Q: How can an antibody grip a site made largely of small and polar residues, with charges of both signs and little hydrophobic surface? That is the problem posed by this HMA domain-containing protein from the Sinorhizobium/Ensifer group.

The target sequence: MQNYKIDNMTCGHCAGNVQKAILSVDPQATVKVDLGSREVSVETVAAPGPIAEALKAAGYESLQL

The starting Fv, numbered sequentially along each chain: VH: EVTLKESGPALVKPTQTLTLTCTFSGFSMTTSGVSVGWIRQPPGKALEWLANIFGDDFKDYNPSLKNRLTISKDTSKNQVVLTMTNMDPVDTATYYCARLRELTIAVWGQGTMVTVSS VL: DIQMTQSPSSLSASVGDRVTITCLASEDIDNYLAWYQQKPGKAPKLLIYAASTLESGVPSRFSGSGSGTDYTLTISSLQPEDFATYYCQQDYSKARTFGGGTKVEIK

Structure prediction before any mutation:
Amino acid sequence: MQNYKIDNMTCGHCAGNVQKAILSVDPQATVKVDLGSREVSVETVAAPGPIAEALKAAGYESLQL
Amino acid sequence: EVTLKESGPALVKPTQTLTLTCTFSGFSMTTSGVSVGWIRQPPGKALEWLANIFGDDFKDYNPSLKNRLTISKDTSKNQVVLTMTNMDPVDTATYYCARLRELTIAVWGQGTMVTVSS
Amino acid sequence: DIQMTQSPSSLSASVGDRVTITCLASEDIDNYLAWYQQKPGKAPKLLIYAASTLESGVPSRFSGSGSGTDYTLTISSLQPEDFATYYCQQDYSKARTFGGGTKVEIK
């Protein structure tokens, strides 16, 4: 399981875009967004690199926790 | 019990910089998921969101006012400070600080009226 | 920015009446909507968040409904203490915006 902090995920639209970006790498991923902490948990077979790059390409710089 | 109180000048001249302080109690900004924000209401008009600051010091600004706003905090004093530059009579409003719970403005301060005139 | 249009801008009703206030968003806001009550000279008070979740301590005569672009605040039996201005607010986009308000006057 991979966990990311995403500082600029501060709105409902932001949460949706984060989920889309992760699912674009692995459509079978389980994505759980916590807007209070601005964190996302990802269950995926994909490596963290592609996940982080997809998030960045969508405008959501991330830090893996 | 969560409370917030705004302090600052009641009168500001055009072009001056406004500095407002929000002093709060009943919560700490060290907790993830907590943020404090500023909202204003011109007399008889709609509410307008200005800025938020989070416990981890991330800041989110109203894009239309971003060039005029700076928000900061002093966690040890339970204070959040808003600075707004180049004040104009159209900026006359009641200014509120508020605690957000996640995305929602949950608890509001009493507000402080700021008049901008010569 | 997402525009929030409230209707009506004002209304008058009697104690005991059912009151309905609408809020129309210029685009789908996925239930990221809050309702506030503001009495004269006072700060706003949160009533409802996430479109339909009642804030703790708010009387059960208040309810929220709707989805997509169309949202409604309902007061099932208006009380004398409910005269106020009511605002909706979206937090779907970063540029959070409020409706223009609905003033409720008691006959």
């Amino acid at each position: 399981m991979q966990n990311y902090k995403i500082d600029n995920m501060t709105c409902g639209h932001c949460a949706g875009n984060v989920q889309k970006a992760i699912l674009s790498v692995d459509p079978q991923a389980t994505v759980k967004v916590d807007l209070g902490s601005r964190e996302v948990s990802v269950e995926t077979v994909a490596a963290p690199g592609p996940i982080a790059e997809a998030l960045k390409a969508a405008g959501y710089e991330s830090l893996q926790l | 019990e969560v409370t917030l109180k705004e302090s600052g000048p009641a009168l500001v001249k055009p072009t001056q910089t406004l500095t407002l302080t929000c002093t709060f109690s009943g919560f700490s900004m060290t907790t993830s998921g907590v943020s404090v924000g500023w909202i204003r209401q011109p007399p008889g008009k709609a509410l307008e969101w200005l800025a938020n600051i989070f416990g981890d010091d991330f800041k989110d600004y109203n894009p239309s006012l971003k060039n005029r706003l700076t928000i900061s905090k002093d966690t040890s004093k339970n204070q959040v400070v808003l600075t707004m530059t180049n004040m104009d009579p159209v900026d006359t409003a009641t200014y509120y600080c508020a605690r957000l719970r996640e995305l929602t403005i949950a608890v509001w301060g009493q507000g402080t009226m700021v008049t901008v005139s010569s | 920015d997402i525009q929030m249009t409230q209707s009506p801008s004002s209304l008058s009703a009697s104690v005991g009446d059912r009151v309905t206030i609408t809020c129309l968003a210029s685009e789908d806001i996925d239930n990221y909507l809050a309702w506030y009550q503001q009495k004269p000279g006072k700060a706003p008070k949160l009533l409802i968040y996430a479109a339909s979740t009642l804030e703790s301590g708010v009387p059960s005569r208040f309810s929220g409904s709707g989805s997509g672009t169309d949202y409604t605040l309902t007061i099932s039996s208006l009380q004398p203490e409910d005269f106020a201005t009511y605002y909706c607010q979206q937090d779907y986009s970063k540029a959070r915006t409020f409706g223009g308000g609905t003033k409720v006057e008691i006959k």

A: All structures and outcomes here are computed, so read every effect on binding as a prediction. In the starting model, the heavy chain covers target Asp7, Asn8, Thr10 and Arg38, while light-chain CDR-L3 hydrogen bonds to the target backbone.

Q: What does light-chain Y92F do?

A: The prediction is essentially unchanged. Like tyrosine, phenylalanine rests against target Gly12 and His13 and makes backbone hydrogen bonds to both, so the hydroxyl appears dispensable. The starting design remains the current lead.

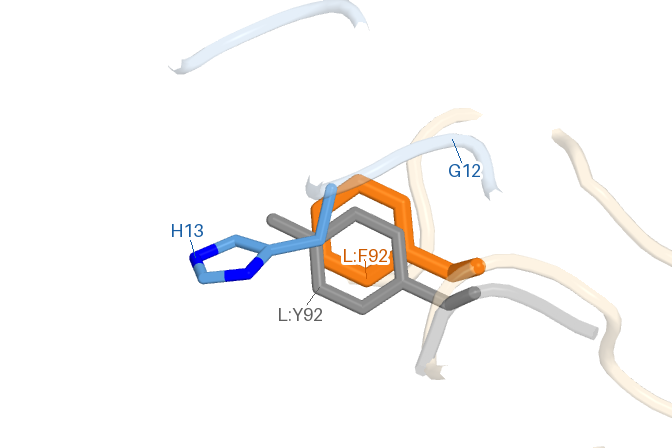
Light-chain Y92F, with the old side chain gray, the new one orange, and target Gly12 and His13 blue. Throughout, dashed lines are the polar contacts of just the one model drawn; the text follows the consensus of the predictions, so the two can differ.

Q: What about heavy-chain F58Y + L103G?

A: This candidate comes out about level and is not kept. Tyr58 covers target Asp7, Asn8 and Thr10 as phenylalanine does, while Gly103 gives up leucine's contacts with target Thr10, Cys11 and Leu35. Both mutations could be neutral, or their effects could cancel.

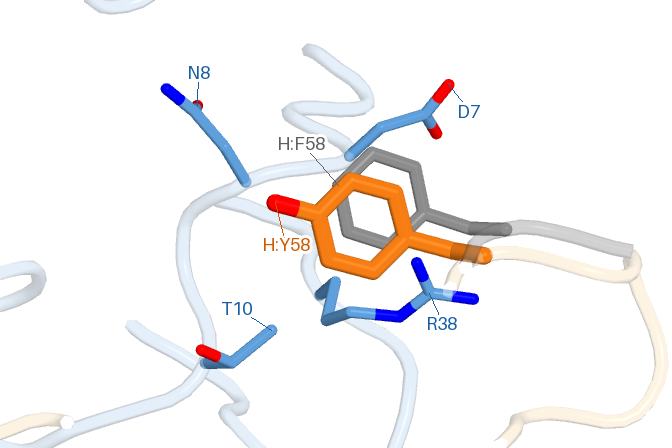
Heavy-chain F58Y beside target Asp7, Asn8, Thr10 and Arg38.

Q: And heavy-chain D56N + light-chain Y92L?

A: The pair is strongly disfavored by the calculation. Asparagine removes the charge behind Asp56's salt bridges to target Lys5 and Arg38, and leucine replaces the ring against target Gly12 and His13. The modelled placement is too uncertain to show new contacts.

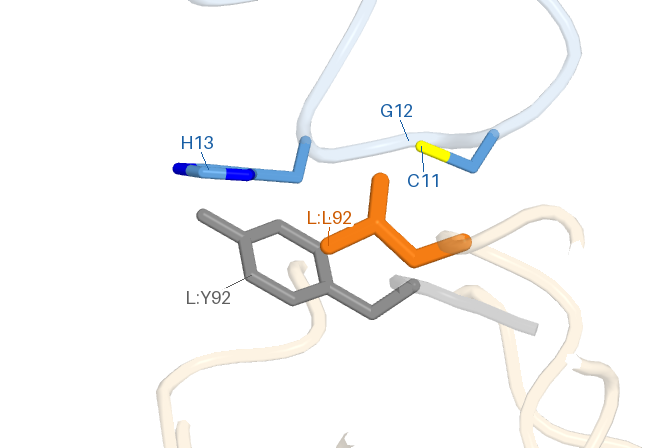
Light-chain Y92L laid onto the earlier design's pose, with target Cys11, Gly12 and His13.

Q: How does light-chain Y92L fare alone?

A: It underperforms in silico, though less severely. Again no reliable pose emerges, but leucine may fit the Gly12 and His13 surface of the target less well than a flat ring. The milder loss suggests that D56N adds its own cost to the pair.

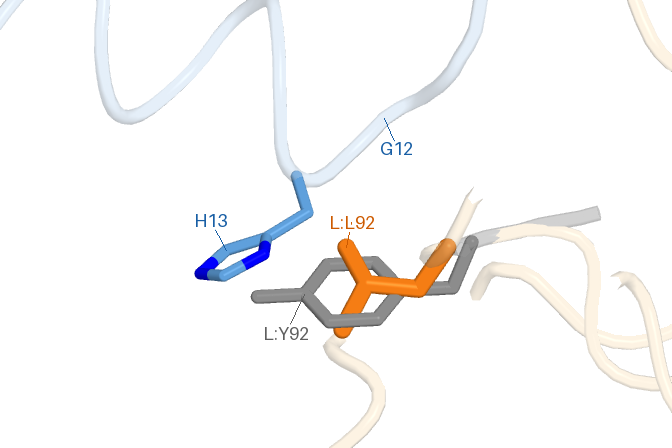
Light-chain Y92L near target Gly12 and His13.

Q: What happens with heavy-chain F58S?

A: It comes out behind in the prediction. Serine is probably too small to replace the ring lying across target Asp7, Asn8 and Thr10, although its own contacts cannot be assigned.

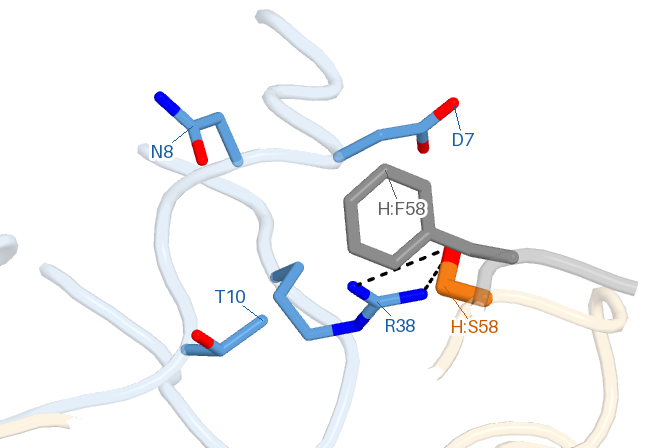
Heavy-chain F58S with target Asp7, Asn8, Thr10 and Arg38.

Q: And heavy-chain L103M?

A: The calculation shows no real preference, so leucine stays. Methionine keeps the contact with target Thr10 but loses Cys11 and Leu35, suggesting that those two contacts matter little here.

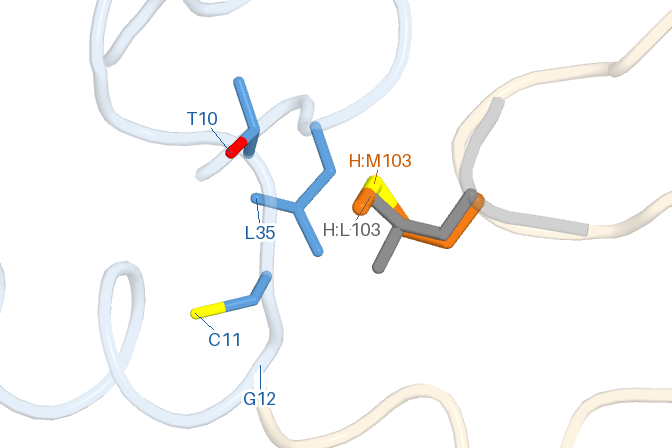
Heavy-chain L103M among target Thr10, Cys11, Gly12 and Leu35.

Q: What does heavy-chain F58R do?

A: It is predicted to destabilize the complex greatly. The ring over target Asp7, Asn8 and Thr10 is gone, and no trustworthy arrangement results. Arginine could in principle pair with Asp7, but a flexible cation near target Arg38 may be a poor substitute for an aromatic face.

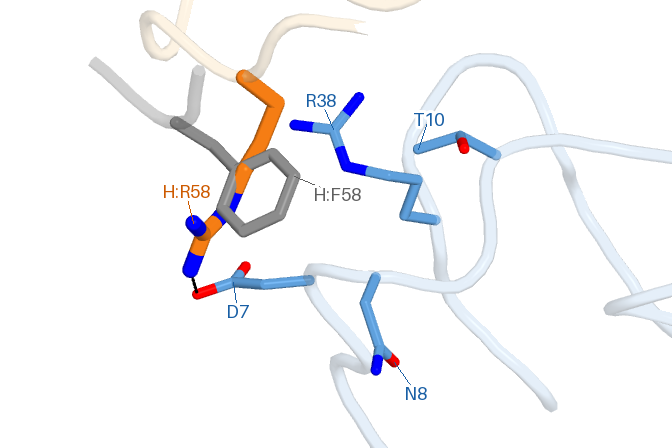
Heavy-chain F58R beside target Asp7, Asn8, Thr10 and Arg38.

Q: How about heavy-chain F54W + light-chain Y92M?

A: This candidate outperforms the start in silico and becomes the current lead. Trp54 offers a broader ring to the same target residues, Thr10 and Arg38. Met92 preserves the packing and backbone bonds with target Gly12 and His13 and adds a hydrogen bond to His13.

Further hydrogen bonds appear from the heavy-chain Ser32 backbone to target Arg38, and from light-chain Glu27 and Lys94 to target His13 and Asn8, respectively. Neither mutation can be credited alone.

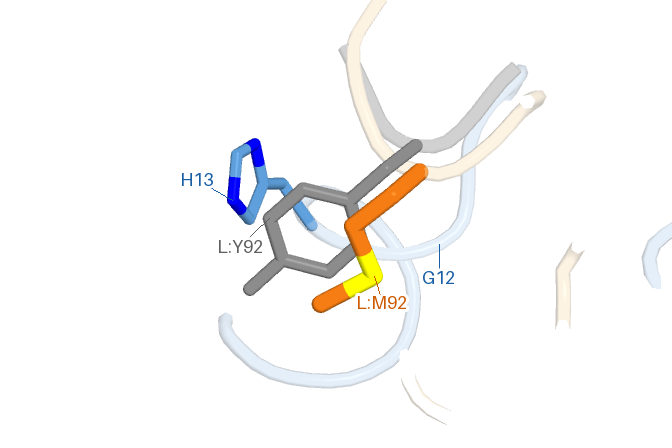
Light-chain Y92M against target Gly12 and His13.

Q: What does heavy-chain E102G do on that background?

A: It is favored by the calculation and carried forward. Glutamate leans on target Gly36, whereas glycine only grazes it, and light-chain Lys94 loses its new bond to target Asn8. These losses do not explain the gain; perhaps the loop benefits from shedding bulk or charge.

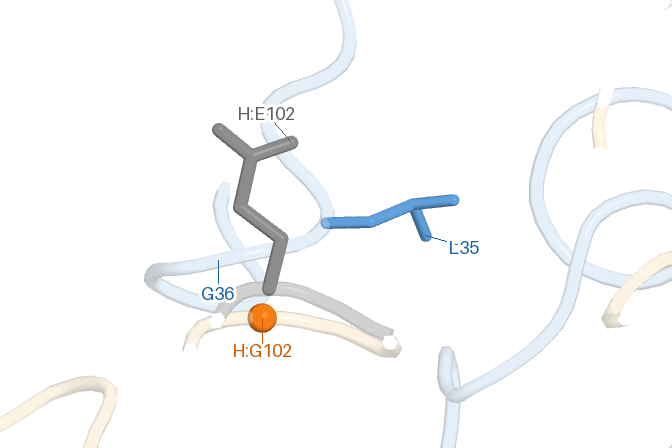
Heavy-chain E102G near target Leu35 and Gly36.

Q: And light-chain M92L?

A: It falls far behind the current lead in the prediction. Leucine retains the packing and backbone-to-backbone bonds with target Gly12 and His13, but His13 loses both the extra bond from this position and the one from light-chain Glu27. Leucine's forked, nonplanar shape may suit this spot poorly, consistent with Y92L.

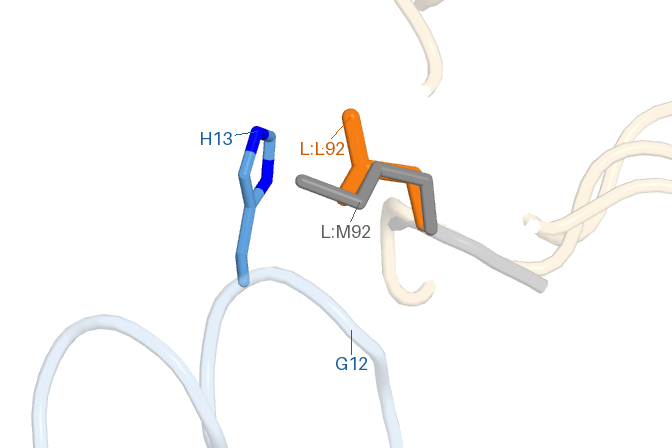
Light-chain M92L with target Gly12 and His13.

Q: What about heavy-chain F58Y by itself?

A: It is predicted to stabilize the complex and joins the current lead. The ring still covers target Asp7, Asn8 and Thr10. A hydroxyl may suit that polar patch, though no new hydrogen bond shows it. The earlier level result could reflect either L103G or the different background.

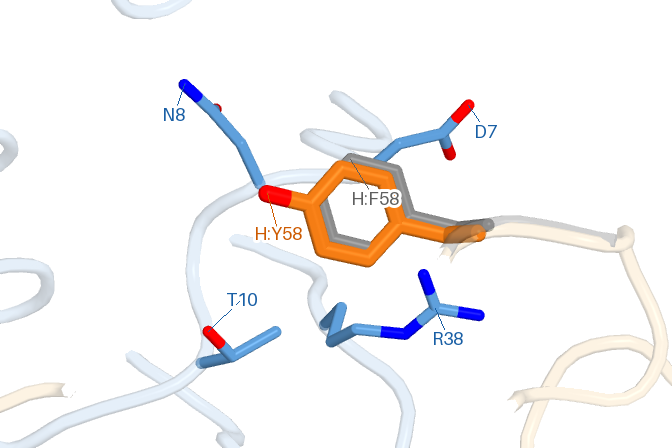
Heavy-chain F58Y alongside target Asp7, Asn8, Thr10 and Arg38.

Q: How does heavy-chain D56E fare?

A: It roughly ties in silico, and aspartate stays. Either acid forms salt bridges with target Lys5 and Arg38 while sitting near the like charge of target Asp7. Heavy-chain Ser32 loses its bond to Arg38 without an evident net cost.

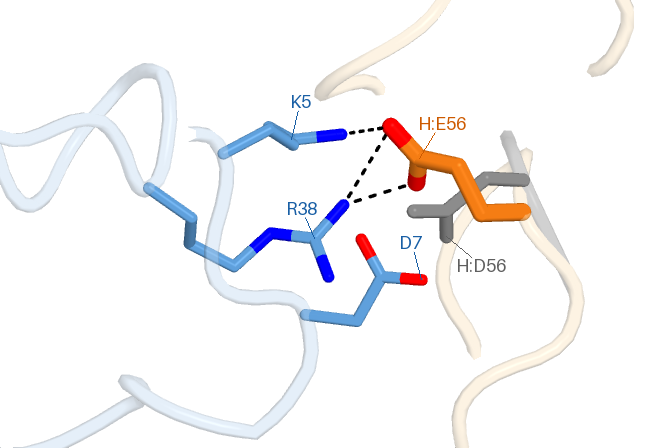
Heavy-chain D56E with target Lys5, Asp7 and Arg38.

Q: And heavy-chain G102Y?

A: The calculation heavily disfavors it. Tyrosine restores packing against target Gly36, which glycine hardly reaches, so the contacts alone give no reason. With glutamate also trailing glycine, the loop may need smallness or backbone freedom here.

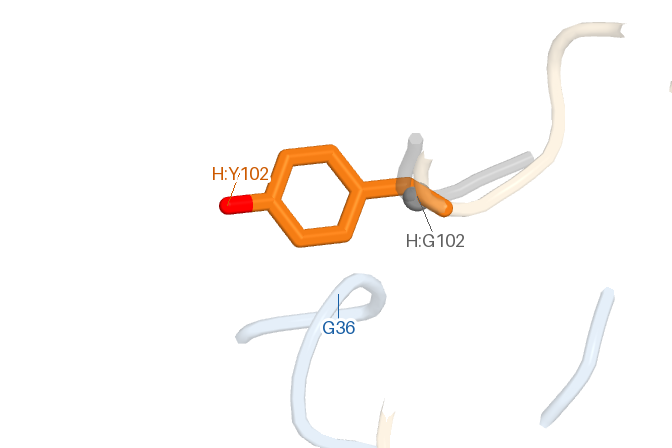
Heavy-chain G102Y beside target Gly36.

Q: What happens with heavy-chain Y58V + light-chain R96H?

A: This candidate underperforms by a wide margin in silico. Val58 touches target Asp7 and Arg38 but no longer Asn8 or Thr10. His96 merely brushes target Thr10, where the longer arginine bonds to the backbone, and light-chain Lys94 loses contact with target Cys14. Either mutation could be responsible, since both withdraw from Thr10.

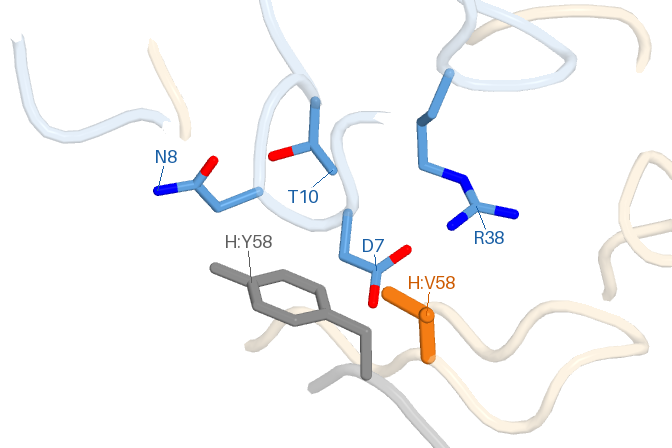
Heavy-chain Y58V near target Asp7, Asn8, Thr10 and Arg38.

Q: What about heavy-chain L103T + light-chain K94N?

A: Together they are predicted to destabilize the complex markedly. Thr103 keeps target Leu35 but loses Thr10 and Cys11. Lys94 bonds to the backbone of target Asn8 and lies along Cys11 and Cys14, whereas asparagine only skims Thr10 and Cys11. The earlier tolerance at heavy-chain position 103 points toward K94N, but nothing isolates it.

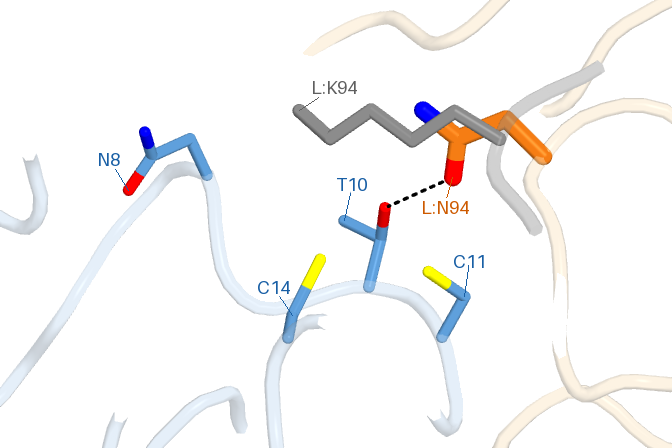
Light-chain K94N with target Asn8, Thr10, Cys11 and Cys14.

Q: And heavy-chain S35A + light-chain D91N?

A: The pair comes out ahead in the prediction and is kept. Neither Ser35 nor Ala35 makes lasting contact with the target, and Asn91 keeps aspartate's backbone bond to target Gly12. Light-chain Arg96 gains a hydrogen bond to target Thr10, while light-chain Lys94 leaves target Cys14. The benefit is probably indirect and cannot be assigned to either mutation.

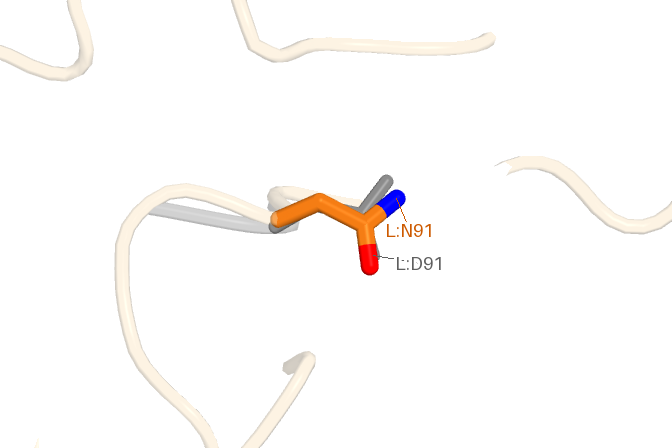
Light-chain D91N, with no target residue close enough to be drawn.

Q: Which design is best overall?

A: The one carrying heavy-chain S35A + F54W + F58Y + E102G and light-chain D91N + Y92M. The calculation favors it far above the start, and its modelled interface is confident.

Its sequence: VH: EVTLKESGPALVKPTQTLTLTCTFSGFSMTTSGVAVGWIRQPPGKALEWLANIWGDDYKDYNPSLKNRLTISKDTSKNQVVLTMTNMDPVDTATYYCARLRGLTIAVWGQGTMVTVSS VL: DIQMTQSPSSLSASVGDRVTITCLASEDIDNYLAWYQQKPGKAPKLLIYAASTLESGVPSRFSGSGSGTDYTLTISSLQPEDFATYYCQQNMSKARTFGGGTKVEIK

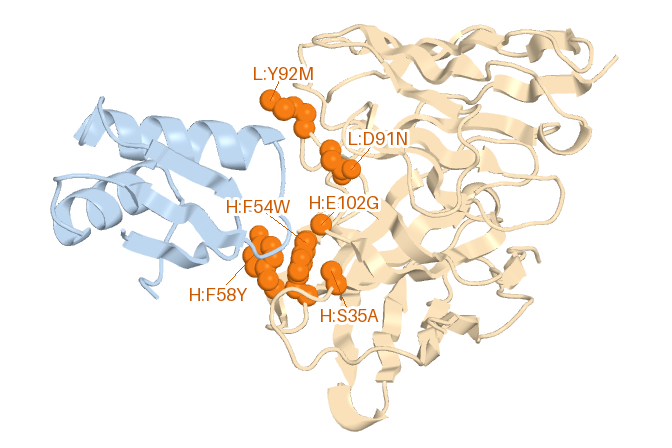
The whole final complex, with the target pale blue, the binder pale orange, and side chains that differ from the start as orange spheres.

Q: What does this target want from a binder?

A: On the heavy chain, the predictions favor aromatic rings at 54 and 58 around target Thr10, tryptophan and tyrosine in the best design, and an acid of either length at 56 facing target Lys5 and Arg38. Glycine is preferred at 102, while 103 accepts leucine or methionine.

On the light chain, they favor backbone bonds from 91 and 92 to target Gly12 and His13, supplied by asparagine and methionine in the best design. The long Lys94 and Arg96 side chains, which reach the target backbone, appear worth keeping, though that evidence comes from paired mutations.

The predictions argue against leucine at light-chain 92, serine or arginine at heavy-chain 58, bulk at heavy-chain 102 and, probably, removing the charge at heavy-chain 56.